Minibinder design against a Chryseobacterium GLPGLI family protein

This site on a GLPGLI family protein from Chryseobacterium poses a mixed chemical problem. Its loops and strands set aliphatic and aromatic side chains beside lysines, amides and exposed backbone, so a binder meets both greasy surface and polar groups that would otherwise bond to water.

Target sequence: MKKITFLFSLLCFVFVFSQKQFQYKENHFPVKYVLKNSTDTIKTRVQNIGIFTNKKFSAATYIKQVNMLDSLGNKNVISEFDIDYMEVTDPQNVIRKFTSSTSLHLAKNDFGLIEIIYHGKISWYRDYFYVGLVGYKMNKVDFLIDKKDGKLTNESGFFNPSIKNNLKEKLKDYPELLALIDKSKKDEDLIKVLELYNNK

Starting 73-residue minibinder: LKIKFRGVSEDDQDDQVEALLKHYKLYLDNVAPGLSDAAKKEMAENFLEEHVQGKGLTPEEAMEAFIKYVASQ

Co-folded model of the target and the binder:
């Protein structure tokens, strides 16, 4: 009895040690994504492409191509332009959501994934890109889409209005919301304004 | 490539090399858009091998070195 149990346990122990076990690293973030030619949601991990930190998701991760990881640690390199939707969770459990620019009719050209900051009666999207003319840094452009008329505005160009000014123009008939916009200091303050408007 | 970055754990070294190479190519996309993708890849890999390997740099130092190198071309 005990000898058979011991032998079986020893056999299981040897078998476990003979297996090569892949483990995800700190820079491998949980991801859900949908390819443009599919309705299936794929759940795996993405390799975060940050130079300085693994604490936050970097947009460099998805620009041009994305390194998806299977359960064995094999890299599946996917074009940014083949992804319809992507949702990434960072180590602080912050969820960031991305959609294809083609689904929003933002331009004639597909410029890849765009972040969904807020979705509602007025939706807020953000595109990220690197610039290198003076140093090397991440820049962004914000887009507002009003569901009522489908019109797009952005925070780009030499004299284009800021996101706050664009939102004030869209909400000019709501003095209480204008006051909140004027007091806003961070994205979460403007998201709250968009939430309040969405409930009207 | 046997690149060892200062300030990066042994388990993260290969991923950090990959991250740095992507950032090199993204930088070249901005300052040298006329280069082919193959030329950008080759320039990034050659710089890493010739100027970063064995130098004990941090990833940040290796990025700054590449920026300076490209600016001098």
């Amino acid at each position: 009895m005990k000898k058979i149990t011991f032998l079986f346990s020893l056999l299981c122990f040897v078998f476990v040690f003979s297996q090569k076990q892949f483990q995800y690293k700190e820079n491998h973030f949980p991801v859900k994504y949908v390819l443009k030619n599919s309705t299936d949601t794929i759940k795996t991990r993405v390799q975060n492409i940050g130079i300085f930190t693994n604490k936050k998701f970097s947009a460099a991760t998805y620009i041009k191509q994305v390194n998806m990881l299977d359960s064995l640690g094999n890299k599946n390199v996917i074009s940014e332009f083949d992804i319809d939707y992507m949702e990434v969770t960072d180590p602080q459990n912050v969820i960031r959501k991305f959609t294809s620019s083609t689904s929003l009719h933002l331009a004639k050209n597909d410029f890849g994934l765009i972040e969904i900051i807020y979705h509602g009666k007025i939706s807020w999207y953000r595109d990220y890109f690197y610039v290198g003319l003076v140093g090397y840094k991440m820049n962004k452009v914000d887009f507002l889409i009003d569901k009522k008329d489908g019109k797009l505005t952005n925070e780009s160009g030499f004299f284009n209005p800021s996101i706050k000014n664009n939102l004030k123009e869209k909400l000019k008939d709501y003095p209480e919301l204008l006051a909140l916009i004027d007091k806003s200091k961070k994205d979460e303050d403007l998201i709250k304004v968009l939430e309040l408007y969405n409930n009207k | 490539l046997k690149i060892k970055f200062r300030g990066v754990s042994e388990d993260d070294q290969d991923d950090q090399v990959e991250a740095l190479l992507k950032h090199y190519k993204l930088y070249l996309d901005n300052v040298a858009p006329g280069l082919s993708d193959a030329a950008k890849k080759e320039m990034a890999e050659n710089f890493l091998e010739e100027h970063v390997q064995g130098k004990g740099l941090t990833p940040e130092e290796a990025m700054e070195a590449f920026i300076k190198y490209v600016a001098s071309q």

Every structure here is predicted and every binding outcome is inferred from those predictions, with nothing measured.

Most starting contacts come from the binder's first helix. Its D11, D15 and E18 meet a polar patch made of target K25, N27, H28, Q47 and K75, while its Q16, K22, H23 and N30 hydrogen bond to target backbone. Binder H23, L26 and Y27 gather around target Y136, and the third helix adds E60 and M63. Each mutant is made from the incumbent, the best design so far, and compared with it. All changes are in the binder.

Three changes are made to the binder: D11K+D15T+E60V. The predicted outcome for binding is a steep decline. The mutant has no reliable placement on the target, so only the old contacts can guide us. Binder D11 and D15 both engage target K25, D15 also hydrogen bonds to target N27, H28 and Q47, and binder E60 rests on target F52. Removing a salt bridge while bringing a lysine near another lysine is a plausible cost.

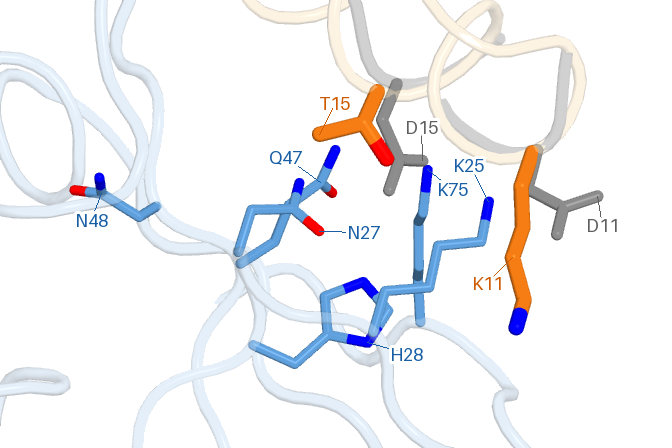
D15T and D11K are laid onto the incumbent's pose near target K25, N27, H28 and Q47, with old side chains gray, new ones orange and target residues blue. Here and below, any dashes link polar atoms that lie close in one sampled model; the text goes by what most predictions agree on, which may be fewer bonds.

The K22V+Y27M+D29W mutant loses predicted affinity. Binder V22 still touches target I49 but cannot make the lysine's hydrogen bonds to the backbone of target A60, T61, I63 and Q65. Binder M27 only grazes target L133 and G135, where tyrosine lay against G132 and Y136, and binder W29 trades a salt bridge with target K64 for packing. Binder H23 also loses target Y136. A few new contacts elsewhere apparently fail to compensate.

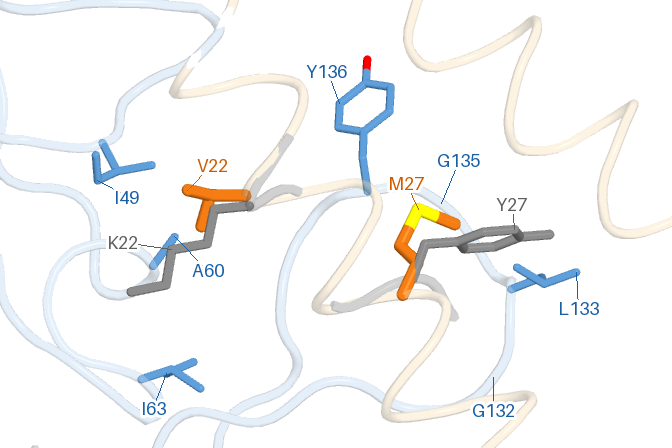
K22V and Y27M are shown with target I49, A60, I63, G132 and Y136.

The computed effect of D15Q+E18S+H23L on binding is strongly negative. No dependable complex emerges. In the incumbent, D15 and E18 pair with target K25 and K75, while H23 nestles among target I51, Y130 and Y136 and hydrogen bonds to Y136 and the I49 backbone. Neutral replacements cannot form those salt bridges and leucine's side chain cannot hydrogen bond, so several losses may add up.

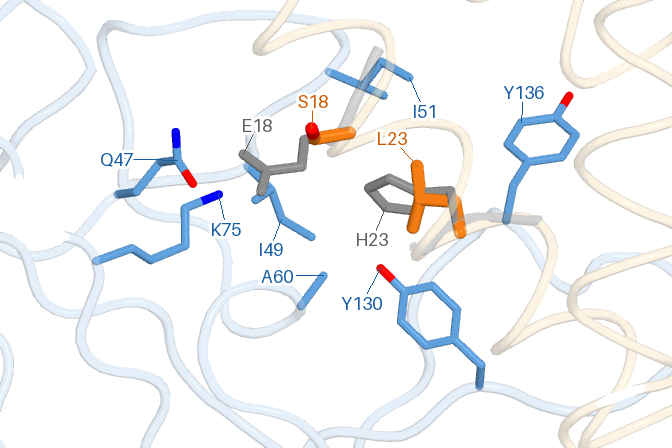
H23L and E18S are shown with target Q47, I49, I51, K75, Y130 and Y136.

Upon L26H+E60R, the complex is predicted to form far less readily. Its geometry is too uncertain to read. Binder L26 originally lies against target Y130 and Y136, an aromatic surface that may suit leucine better than the more polar histidine. The charge reversal at binder position 60, beside target F52, could also contribute.

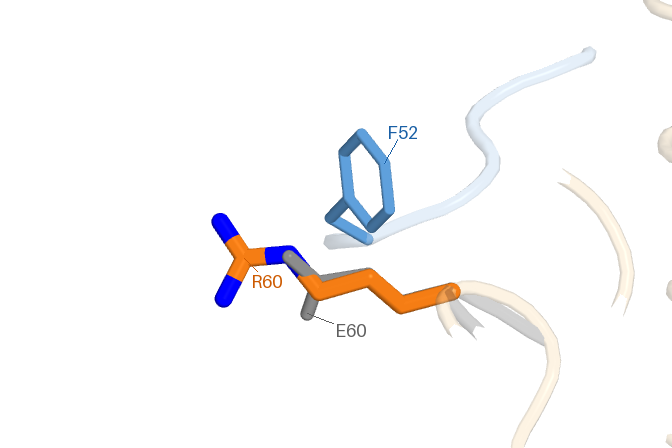
E60R is laid onto the incumbent's pose beside target F52.

The binder receives D12S+K22S+E60D, and the modelled outcome is a large decline in binding. The mutant finds no well-defined position. Binder D12 only brushes target K25 in the incumbent, and E60 leans on target F52, but K22 reaches a cluster of target backbone carbonyls that complement its ammonium group. Serine is probably too short to do that job, although its effect is not isolated here.

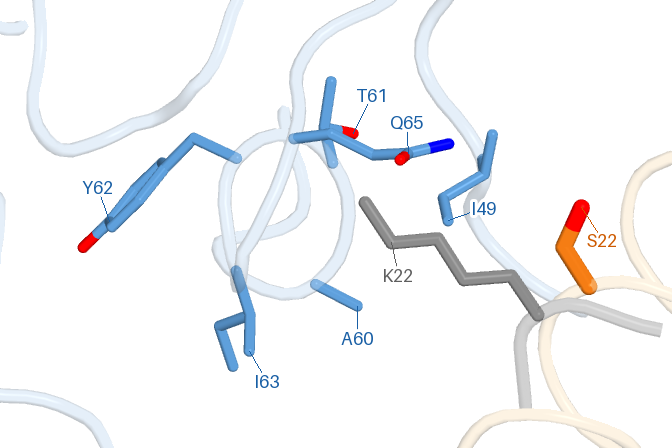
K22S is shown with target I49, A60, T61, I63 and Q65.

The D15G+E18Q+Y27R mutant loses much of its predicted affinity. Its new contacts cannot be assigned. The binder gives up the carboxylates that pair with target K25 and K75, along with the ring that covers target G132 and Y136. Glycine may also loosen the first helix.

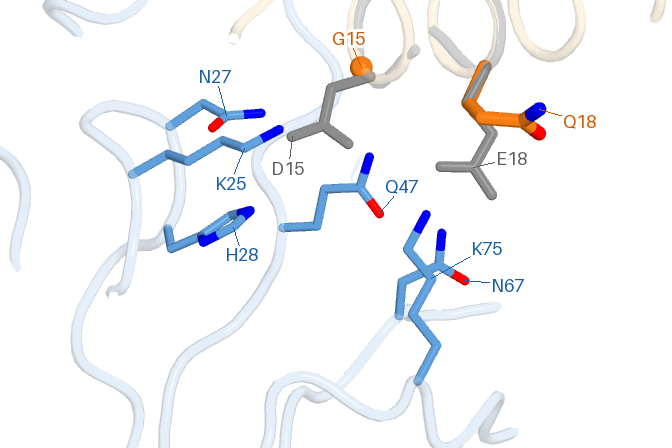
D15G and E18Q are laid onto the incumbent's pose near target K25, N27, Q47 and K75.

The effect of E18Y+L26F on modelled binding is sharply negative. No trustworthy bound arrangement remains. Tyrosine cannot reproduce the salt bridge from binder E18 to target K75 and may disturb the hydrogen bond to target Q47. Phenylalanine keeps binder position 26 hydrophobic, but it could be too bulky for the space beside target Y130 and Y136.

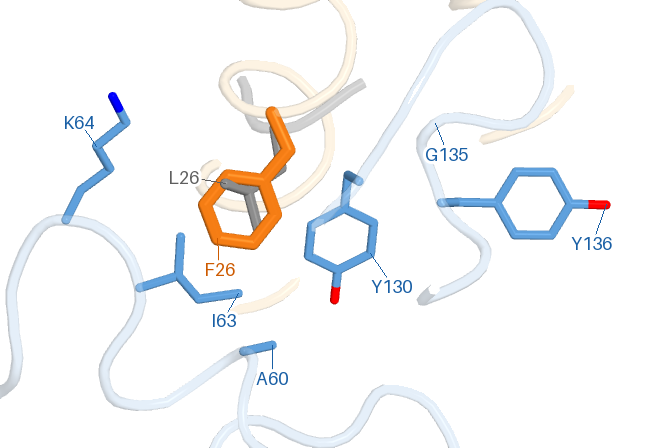
L26F is shown with target A60, I63, Y130 and Y136.

With D15R+H23M+Y27I, the complex is expected to form much less readily. No reliable docked position is found. Arginine puts a positive charge where binder D15 paired with target K25, methionine lacks the ring nitrogens with which binder H23 bonds to target I49 and Y136, and isoleucine offers no flat face to target G132 and Y136. Any of these could matter.

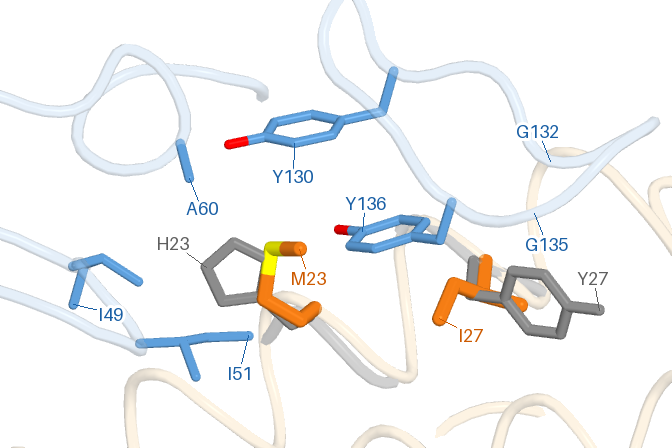
H23M and Y27I are laid onto the incumbent's pose near target I49, I51, Y130, G132 and Y136.

The changes L26Y+Y27V are made to the binder, and predicted binding declines severely. The binder's placement is again unresolved. Both original side chains touch target Y136, with the leucine also meeting target Y130 and the tyrosine target G132. Moving the ring one position along the helix may crowd one spot while leaving the other underfilled.

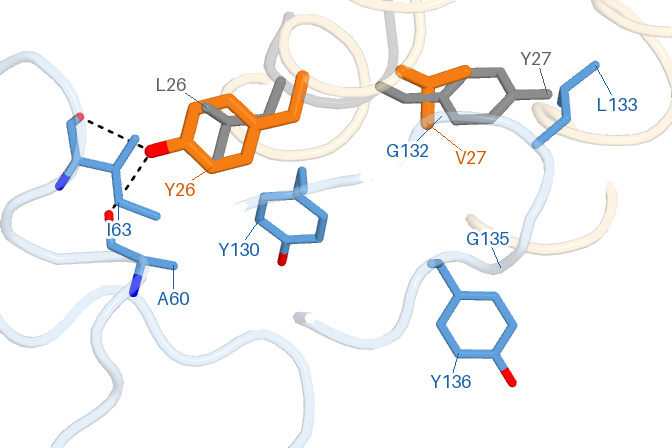
L26Y and Y27V are shown with target A60, I63, Y130, G132 and Y136.

The K22R+Y27H mutant loses computed affinity. Binder R22 keeps its charge and its contact with target I49, and bonds to the backbone of target A60 and Q65, but no longer to T61 or I63. Binder H27 retains target G132 but loses Y136, which binder H23 also loses, and the binder's own K25 comes close to the like-charged target K64. The flat guanidinium may fit the carbonyl cluster less well than lysine, and uncovering target Y136 may add to the cost.

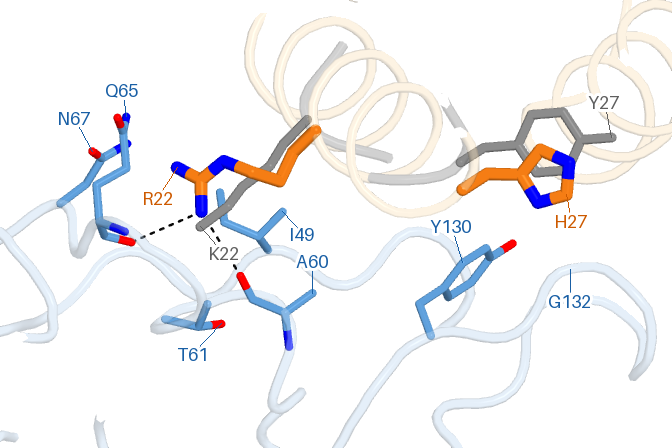
K22R and Y27H are shown with target I49, A60, T61, Q65 and G132.

The predicted effect of Q16M+V31A on binding is positive, and this mutant becomes the incumbent. Binder Q16 hydrogen bonded to the backbone of target I51, whereas M16 packs against that residue, joined by binder L20. The smaller A31 leaves target G132 and just brushes L133, while binder Y27 shifts from target G132 to bond with the L133 backbone. Binder L26 also gains target A60. Better hydrophobic cover of I51 is a reasonable explanation, though either change could be responsible.

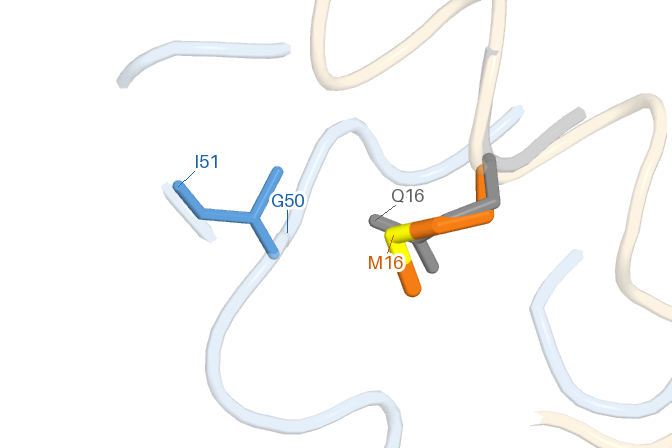
Q16M is shown with target G50 and I51.

Upon Y27F+N30T+K68A, the complex is predicted to form about as readily, so the incumbent stays. Lacking a hydroxyl, binder F27 gives up the bond to target L133 and lies on G132 and Y136. Binder T30 bonds to the backbone of target G132 instead of Y130 and touches V131, while binder L20 loses target I51. Binder position 68 makes no lasting target contact in either form. The gains and losses seem to cancel.

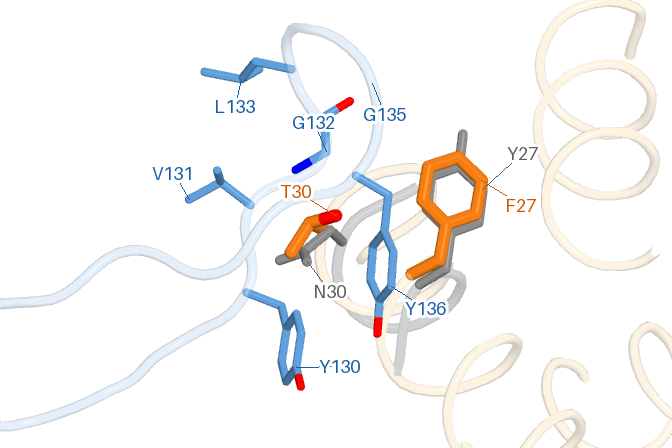
Y27F and N30T are shown with target Y130, V131, G132, L133 and Y136.

The binder is given K22L+D29N+N30L, and the expected outcome is a large drop in binding. The mutant cannot be placed with confidence. Leucines cannot replace the hydrogen bonds from binder K22 and N30 to target backbone, and asparagine lacks the charge that pairs binder D29 with target K64. Stripping these polar contacts together probably costs more than added hydrophobicity repays.

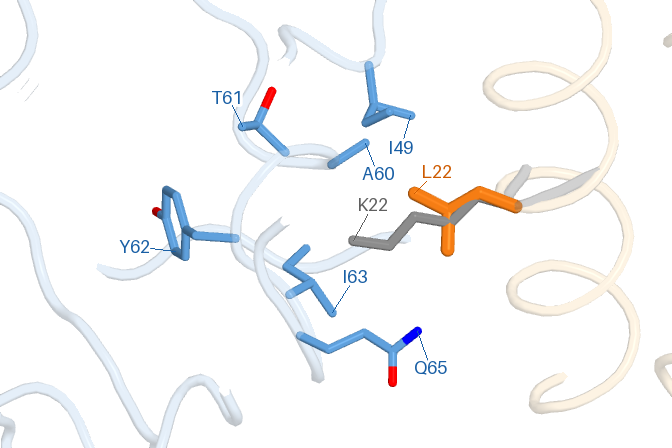
K22L is laid onto the incumbent's pose near target I49, A60, T61, I63 and Q65.

The Y27F+N30T+M43F mutant gains predicted affinity and becomes the incumbent, keeping Q16M+V31A. Binder F27 again exchanges the bond to target L133 for packing on G132 while retaining Y136. Binder T30 again moves its backbone bond from target Y130 to G132, now also touching L133. Position 43, in the binder's second helix, has no steady target contact before or after. The earlier Y27F+N30T+K68A mutant differs only at binder positions 43 and 68, so direct contacts do not readily explain the gain, and an effect within the binder's fold is possible.

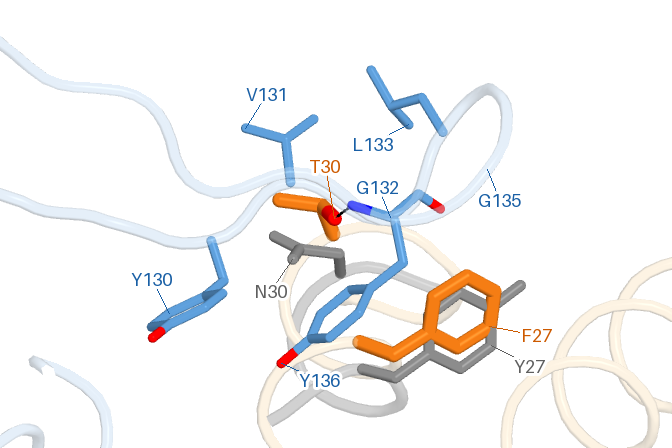
Y27F and N30T are shown beside target Y130, G132, L133 and Y136.

The modelled effect of M16Q+K22R+F27H on binding is strongly negative, and the incumbent stands. No credible bound geometry is found. The changes replace the methionine on target I51, the lysine bonded to the backbone of target A60, I63 and Q65, and the phenyl ring on target G132 and Y136. Arginine and histidine at these positions also fared poorly together earlier, and losing the methionine may compound that.

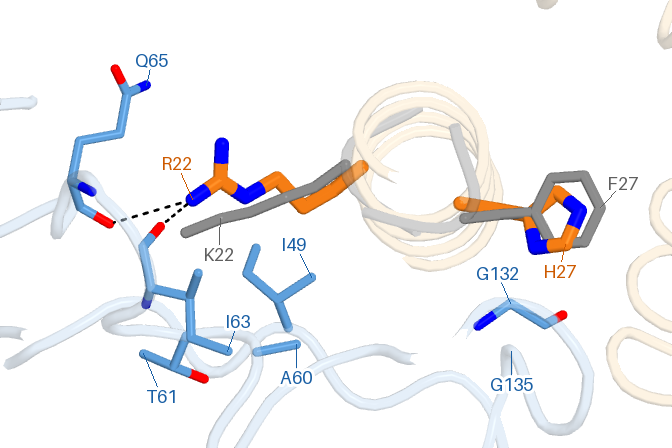
K22R and F27H are shown with target I49, A60, I63, Q65 and G132.

The best design overall carries Q16M+Y27F+N30T+V31A+M43F. It is predicted to bind far better than the start, with a confidently modelled interface.

Final sequence: LKIKFRGVSEDDQDDMVEALLKHYKLFLDTAAPGLSDAAKKEFAENFLEEHVQGKGLTPEEAMEAFIKYVASQ

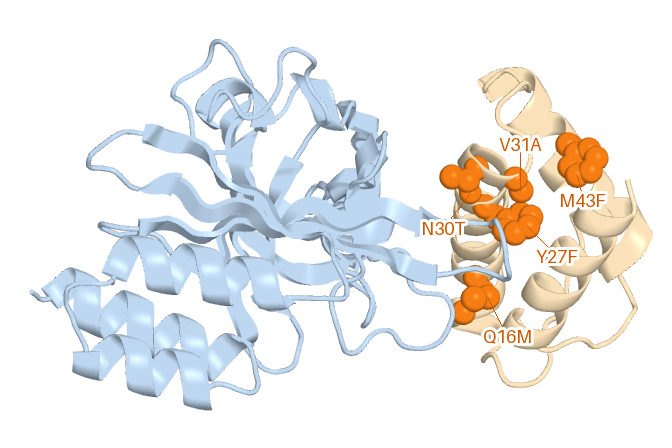
The whole final complex is shown with the target pale blue, the binder pale orange and the side chains that differ from the start as orange spheres.

The predictions favor a helix with a hydrophobic middle flanked by acids. Binder D15, E18 and D29 supply carboxylates for target K25, K75 and K64. Between them, the favored designs keep lysine at binder position 22 for the target's backbone carbonyls, histidine at 23 for both packing and hydrogen bonding, and leucine at 26 against target Y130 and Y136. They place phenylalanine or tyrosine at 27 over target Y136, methionine at 16 on target I51, and a small polar residue at 30 for target backbone, with alanine at 31. Binder M63 and I67 add hydrophobic cover from the third helix.

The predictions disfavor removing or reversing those acids, replacing binder K22 even with arginine, making position 23 nonpolar, putting a ring at 26, or giving up the six-membered ring at 27. Because every mutant combines changes, each of these preferences is an inference from combinations.